Engineer: The target is an antibiotic biosynthesis monooxygenase from a PVC group bacterium, possibly just one domain of it. Where does our nanobody sit?

Analyst: On a surface of helices and strands that mixes charged and hydrophobic side chains. All structures and outcomes here are model predictions, untested by experiment.

Engineer: The target sequence is: MICMNIILTVQEDHKIEVVRDLLCEAMRKSRNEPGCERFDVYQSQSNPNEFTMIEHWSSQEALDAHRQAEAYTTIYKPQVIPLVERVGHPVMLLD

The starting nanobody, our first baseline, is: EVQLVESGGGTVQPGGSLRLSCEVSGTDFSSLDMGWDRQAPGKQRELVATISKLGNIVYADSVKGRFAISRDKDKNTVYLEMNNLKPEDTAVYYCDVDGFSLELGIDFISWGQGTQVTVSS

Backbone model:
Amino acid sequence: MICMNIILTVQEDHKIEVVRDLLCEAMRKSRNEPGCERFDVYQSQSNPNEFTMIEHWSSQEALDAHRQAEAYTTIYKPQVIPLVERVGHPVMLLD
Amino acid sequence: EVQLVESGGGTVQPGGSLRLSCEVSGTDFSSLDMGWDRQAPGKQRELVATISKLGNIVYADSVKGRFAISRDKDKNTVYLEMNNLKPEDTAVYYCDVDGFSLELGIDFISWGQGTQVTVSS
């Protein structure tokens, strides 16, 4: 299982709502992709410009395919990424 | 630091051709997923083409059959061949890369400043 924790910070406050809506759409589409075991997006209540994405992929192949799929290539990369600062962390799930 | 240097934009007549280049430095080129996006005036930025680290290619429907993405690992460069250009292809074209930084231990996405393509009748 490949686990990714991603922190997004919206750079302009008036873009927070647009980014939120785009992330919701990308999340729903990504959940339907082969090998997606978890895809959750959280908005910080204390810092509304901050979002956390929690992703679980069954294999490296599933994650690689995700990066070529509709949600990533038509929503996330072209529309969200220009509006945010991003830090992507490969992580291990602790039991 | 990852750097992307885009070139090859310009003005052409309808039906013309252009070749965009994006030279990538500061990272392991062979480990990258790469692509091109574009943004036309008054429109959202949209996918044009992508090539994965394994060589899998995706095109937007609007450019399929007219554009070709490729890469040259020896030159650390990704290309976009644009043929049969139409006025609706007028946009700023951005090169994008996805990778992992072993030095920083993080996953990253980077893009260039863009290059203008204008197709005028």

Numbering is sequential along each chain, with no antibody scheme. Is Asp96Glu/Gly105Asn/Asp107Thr expected to enhance or reduce affinity?

Analyst: It is expected to reduce it greatly. In CDR3, Asp96 rests against target Lys77, Gly105 grazes target Pro90, and Asp107 forms salt bridges with target Arg67 and Arg86. Threonine cannot supply that charge, a plausible cause, but the variant has no reliable pose to check.

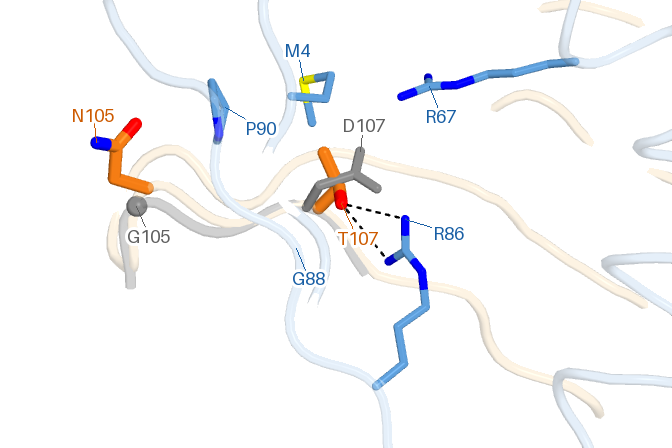
Asp107Thr and Gly105Asn near target Arg67, Arg86 and Pro90, with old side chains gray, new ones orange and target residues blue. These views use one predicted model apiece and draw its polar contacts as dashes; a bond that most other predictions lack is treated as absent in the text.

Engineer: Would Asp98Trp/Phe100Tyr/Ile109Arg strengthen the grip?

Analyst: No, the predicted grip is far weaker, and the pose is uncertain. Asp98 pairs with target Lys77 and hydrogen-bonds to target Tyr72, Phe100 touches target Pro90, and Ile109 lies against target Lys77, Ile81 and Arg86. Removing an acid and adding arginine beside those positive charges probably works against binding.

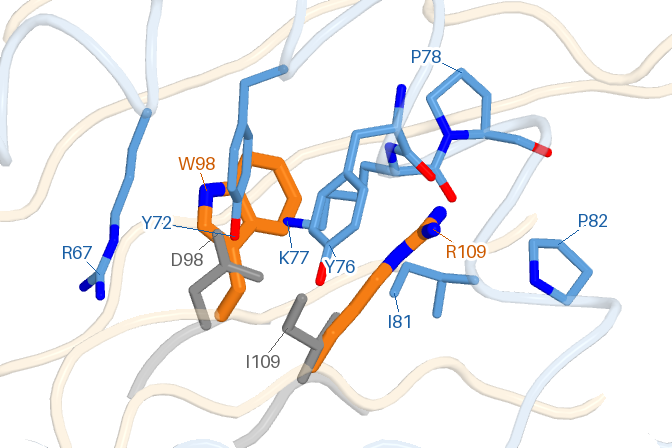
Asp98Trp and Ile109Arg, overlaid on the baseline pose, near target Tyr72, Lys77 and Ile81.

Engineer: Would Ser52Thr/Lys53Pro/Asp98Glu bind any differently from the baseline?

Analyst: Yes, more weakly in the prediction, with no dependable pose. In CDR2, Ser52 contacts target Gln68 and Lys53 forms a salt bridge with target Asp64. Proline removes that charge and constrains the loop, while Glu98 keeps its charge but reaches farther. Any of these could matter.

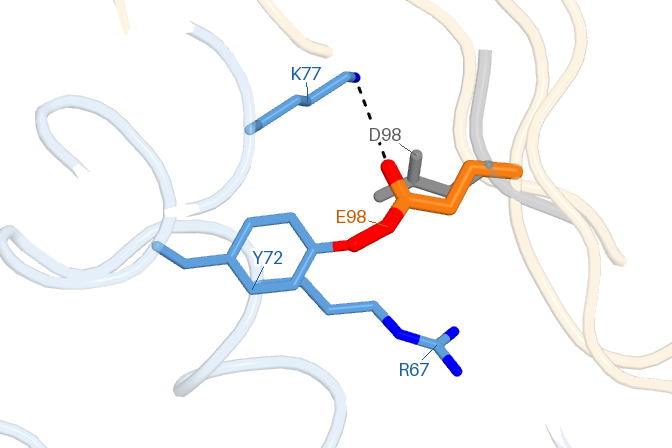
Asp98Glu beside target Arg67, Tyr72 and Lys77.

Engineer: Does Ser30Asp/Asp107His/Phe108Tyr cost us anything in binding?

Analyst: Yes, predicted binding is lost to a clear degree. His107 hydrogen-bonds to target Arg67 and Arg86, but both salt bridges go, as does the one from Asp98 to target Lys77. Position 30 stays off the interface and 108 at its fringe, suggesting that hydrogen bonds cannot replace the charge at 107.

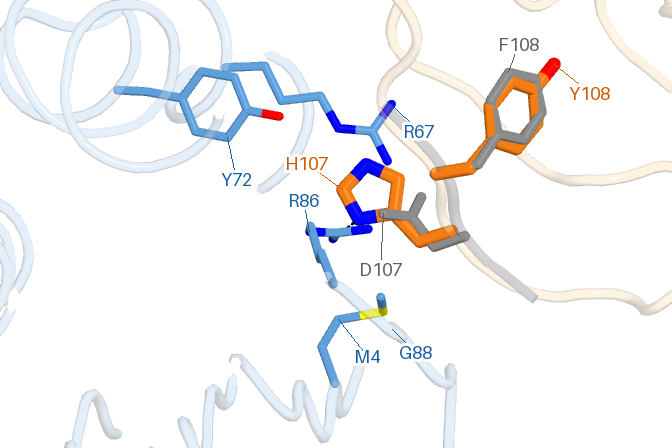
Asp107His and Phe108Tyr near target Met4, Arg67, Arg86 and Gly88.

Engineer: Is Asp33Tyr/Ser52Pro expected to raise or lower affinity?

Analyst: It is expected to do neither, so the baseline stays. CDR1's Asp33 only skims the target, whereas Tyr33 hydrogen-bonds to target Asp64 and leans on target Arg67. Pro52 still meets target Gln68, but Thr50 loses its hydrogen bond there. Gains and losses may cancel.

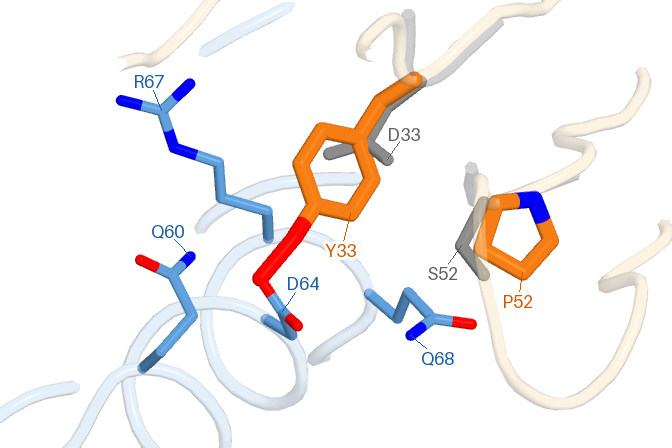
Asp33Tyr and Ser52Pro near target Asp64, Arg67 and Gln68.

Engineer: Would Leu54Lys/Leu102Met/Ile109Leu tighten the hold on the target?

Analyst: Yes, it strengthens predicted binding and becomes the baseline. Met102 reaches target Ile2 and Pro90, where leucine had no stable contact, and Phe100 gains target Ile2, Met4 and Gln60. Lys54 brings positive charge near target Glu61 and Asp64, while Leu109 keeps isoleucine's partners. Better hydrophobic burial may outweigh a backbone hydrogen bond lost between Asp107 and target Gly88, though no substitution is isolated.

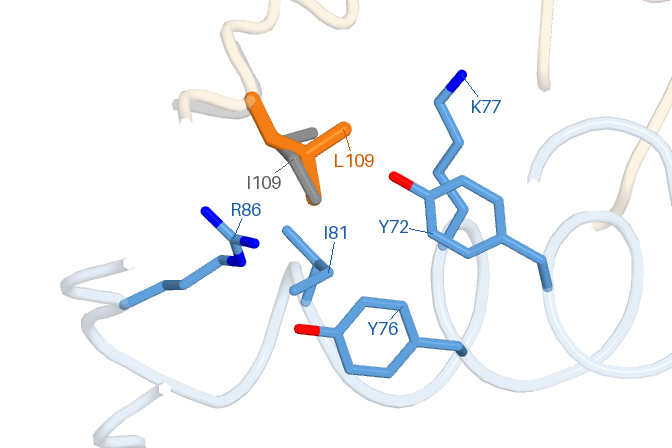
Ile109Leu beside target Lys77, Ile81 and Arg86.

Engineer: Would Asp98Ser/Phe100Trp/Leu109Val bind differently from this baseline?

Analyst: Yes, it is predicted to bind more weakly. Asp98 now bridges to target Arg67 and hydrogen-bonds to target Tyr72, but serine hardly reaches either. Trp100 loses target Met4 and Pro90 despite its larger ring, and the shorter Val109 loses target Arg86. Each position gives something up.

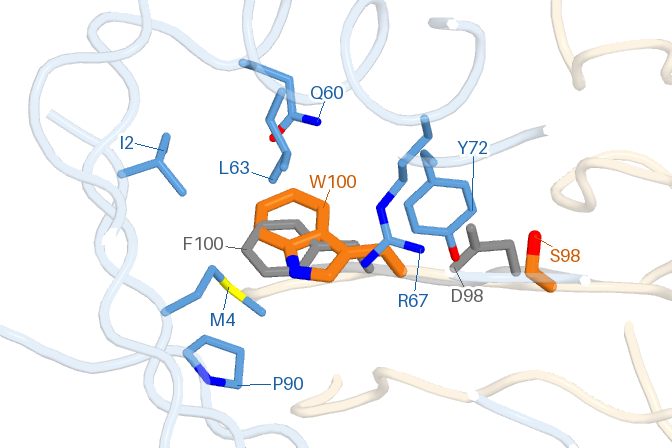
Phe100Trp and Asp98Ser near target Met4, Arg67, Tyr72 and Pro90.

Engineer: Is there a binding cost to Ile106Leu/Asp107Pro?

Analyst: Yes, a large predicted one. Position 106 remains peripheral. Pro107 loses the salt bridges to target Arg67 and Arg86 and the backbone hydrogen bond to Arg86. Phe100 also lets go of target Ile2, Gln60 and Leu63, so proline may distort the loop as well as remove its charge.

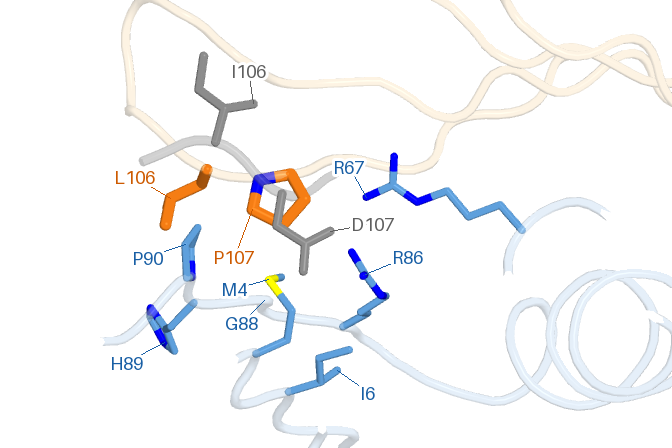
Asp107Pro and Ile106Leu near target Arg67, Arg86, Gly88 and Pro90.

Engineer: Is Ile106Leu/Asp107Leu/Leu109Trp expected to enhance affinity or reduce it?

Analyst: It is expected to reduce it sharply, and no trustworthy pose emerges. Leucine at 107 offers target Arg67 and Arg86 no countercharge, and tryptophan may be too bulky for the spot beside target Lys77 and Ile81. Both explanations are inferred from the baseline.

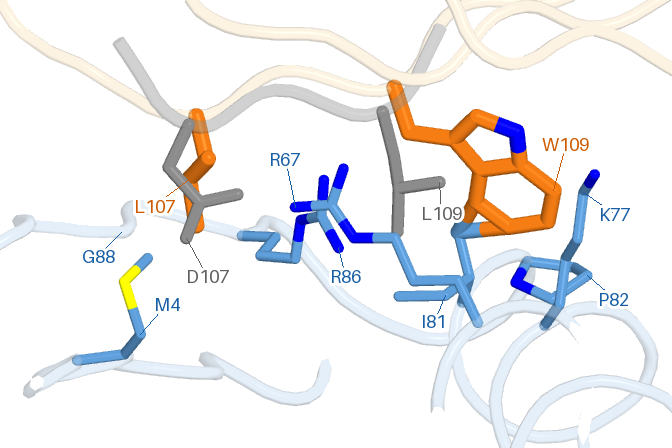
Asp107Leu and Leu109Trp near target Arg67, Lys77, Ile81 and Arg86.

Engineer: Would Ser52Tyr/Lys54Ile/Gly105Ala give a firmer grip?

Analyst: No, the modelled grip weakens greatly, leaving the pose unresolved. Tyrosine could crowd target Gln68 where serine fits, isoleucine removes the charge near target Glu61 and Asp64, and alanine may restrict the loop beside target Pro90. Their effects cannot be separated.

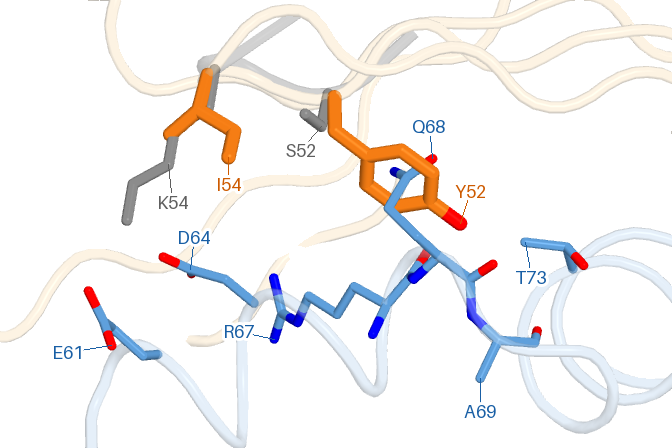
Ser52Tyr and Lys54Ile, overlaid on the baseline pose, near target Glu61, Asp64 and Gln68.

Engineer: Would Thr50Met/Asp98Ile change how strongly it binds?

Analyst: Yes, it is predicted to bind far more weakly, without a credible pose. CDR2's Thr50 hydrogen-bonds to target Gln68, and Asp98 engages target Arg67 and Tyr72. Hydrophobic replacements would probably leave those polar groups without partners.

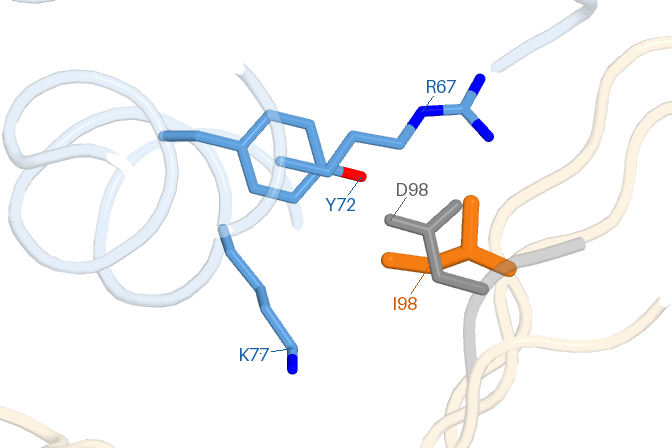
Asp98Ile beside target Arg67, Tyr72 and Lys77.

Engineer: Does Ile51Gln/Gly99Ala/Phe100Ile cost us any binding?

Analyst: Yes, the predicted loss is large and the pose uncertain. Ile51 has no lasting target contact, and Gly99 only brushes target Arg67. Phe100, however, nestles among target Ile2, Met4, Leu63 and Pro90. Isoleucine may fill that space poorly, though the other substitutions could disturb the loops.

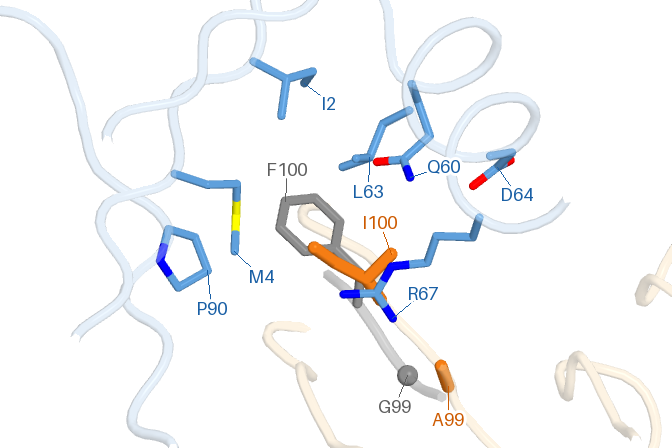
Phe100Ile and Gly99Ala near target Ile2, Met4, Leu63, Arg67 and Pro90.

Engineer: Is Ile51Thr/Phe100Leu expected to help or hurt affinity?

Analyst: It is expected to hurt it. Position 51 stays clear of the target. Leu100 keeps target Met4, Leu63 and Arg67 but loses Ile2, Gln60 and Pro90, and Asp98 no longer presses on target Tyr72. Hydrophobicity alone seems insufficient without the ring's reach.

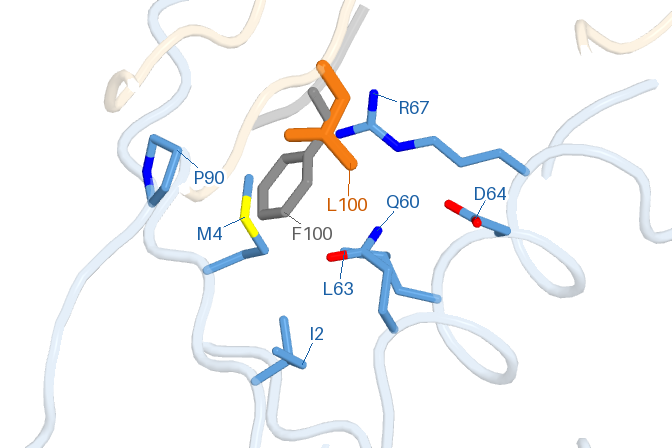
Phe100Leu among target Ile2, Met4, Leu63 and Pro90.

Engineer: Would Asp33Asn/Val58Ile strengthen the binder's hold?

Analyst: Yes, it greatly strengthens predicted binding, and this design becomes the baseline. In CDR2, the longer Ile58 settles against target Gln68, which valine only grazed. Asn33 drops a charge but, like aspartate, merely skims target Arg67 and Gln68. Asp98 actually loses its contacts with target Tyr72, so the contacts do not explain a gain this large.

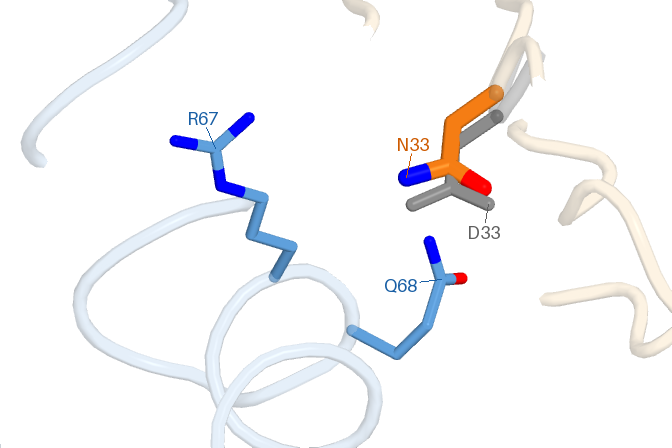
Asp33Asn near target Arg67 and Gln68.

Engineer: Would Ser31Leu/Glu103Arg/Leu109Ile bind any differently from that?

Analyst: Yes, more strongly in the prediction, so all three carry forward. Restoring Ile109 adds target Tyr76 to its contacts with Lys77, Ile81 and Arg86. Lys54 gains a salt bridge to target Asp64, and Asp98 returns to target Tyr72. Positions 31 and 103 have no consistent target contact before or after, but could contribute indirectly.

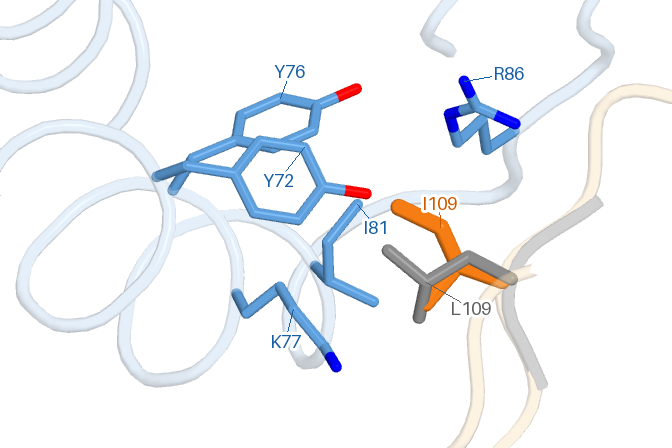
Leu109Ile beside target Tyr76, Lys77, Ile81 and Arg86.

Engineer: Do we pay anything in binding for Phe100Tyr/Ile109Leu?

Analyst: Yes, predicted binding falls. Tyr100 trades target Arg67 for Gln60 and brings a hydroxyl into a largely hydrophobic patch. Leu109 loses target Tyr76 and Arg86. Leucine there was part of an earlier gain, so it may be tolerable yet fit this baseline less well.

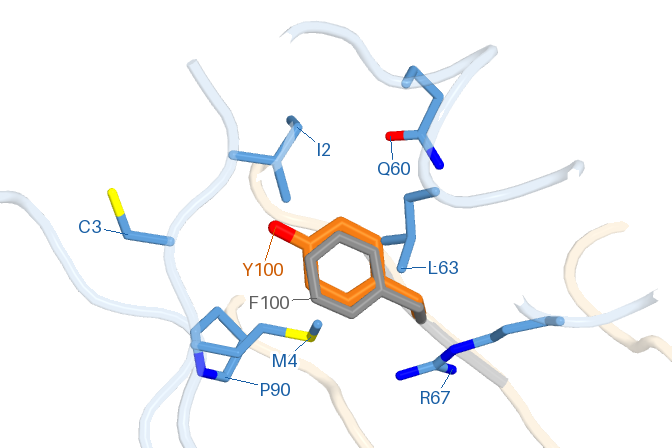
Phe100Tyr among target Ile2, Met4, Gln60, Leu63, Arg67 and Pro90.

Engineer: Is Ser52Gln/Gly105Val/Ile109Gln expected to increase or decrease affinity?

Analyst: It is expected to decrease it greatly. Gln52 hydrogen-bonds to the backbone of target Asp64, Val105 rests on target Pro90, and Gln109 hydrogen-bonds to target Tyr72. But position 109 loses target Tyr76, Lys77 and Ile81, Lys53 loses its salt bridge to target Asp64, and Phe100 leaves target Arg67. The new contacts apparently cannot repay those losses.

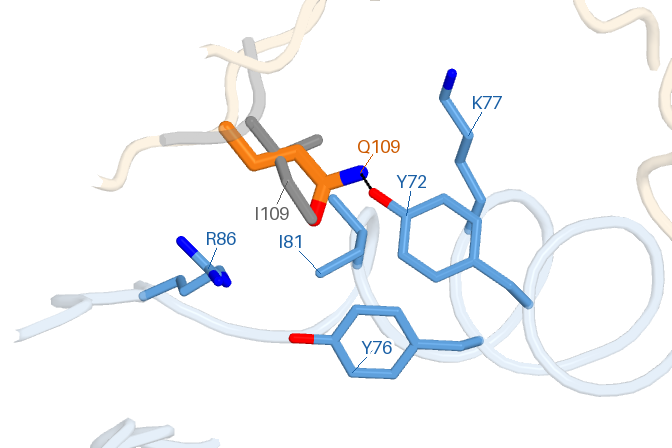
Ile109Gln near target Tyr72, Tyr76, Lys77, Ile81 and Arg86.

Engineer: Which design comes out best overall?

Analyst: The one carrying Ser31Leu/Asp33Asn/Leu54Lys/Val58Ile/Leu102Met/Glu103Arg. It is predicted to bind far better than the start, with a confidently modelled interface.

Its sequence is: EVQLVESGGGTVQPGGSLRLSCEVSGTDFSLLNMGWDRQAPGKQRELVATISKKGNIIYADSVKGRFAISRDKDKNTVYLEMNNLKPEDTAVYYCDVDGFSMRLGIDFISWGQGTQVTVSS

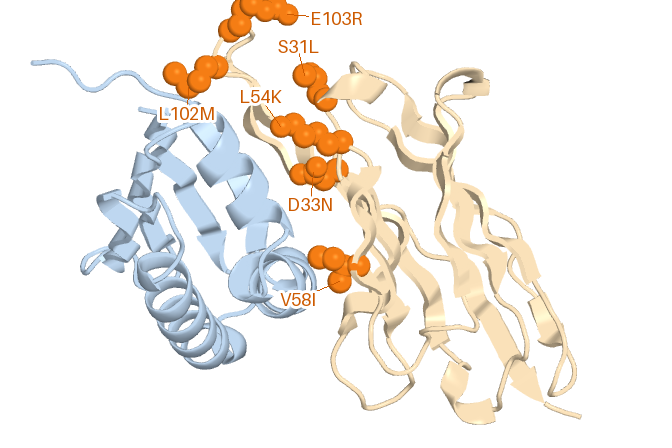
The whole final complex, with the target pale blue, the binder pale orange and side chains that differ from the start as orange spheres.

Engineer: So what does this target want from a binder?

Analyst: The predictions favor acids facing its basic residues: Asp107 against target Arg67 and Arg86, Asp98 against target Arg67 and Lys77, and Asp96 against Lys77 too. Target Asp64 suits the opposite charge, from Lys53 and Lys54.

They also favor hydrophobic side chains of the right shape. Phe100 and Met102 cover the patch around target Ile2 and Pro90, Ile109 fits by target Tyr76 and Ile81, and Ile58 joins a compact residue at 52 against target Gln68. Framework Asp37, Arg45, Leu47 and Trp111 cover the helical stretch from target Thr73 to Pro82, though they are never varied.

Avoid replacing Asp98, Phe100 or Asp107, even conservatively, and avoid bulky or polar residues at 109. Designs that alter Gly105 or Lys53 also fare poorly. These substitutions all come in combinations, so the predictions support the overall pattern more firmly than any single residue's share.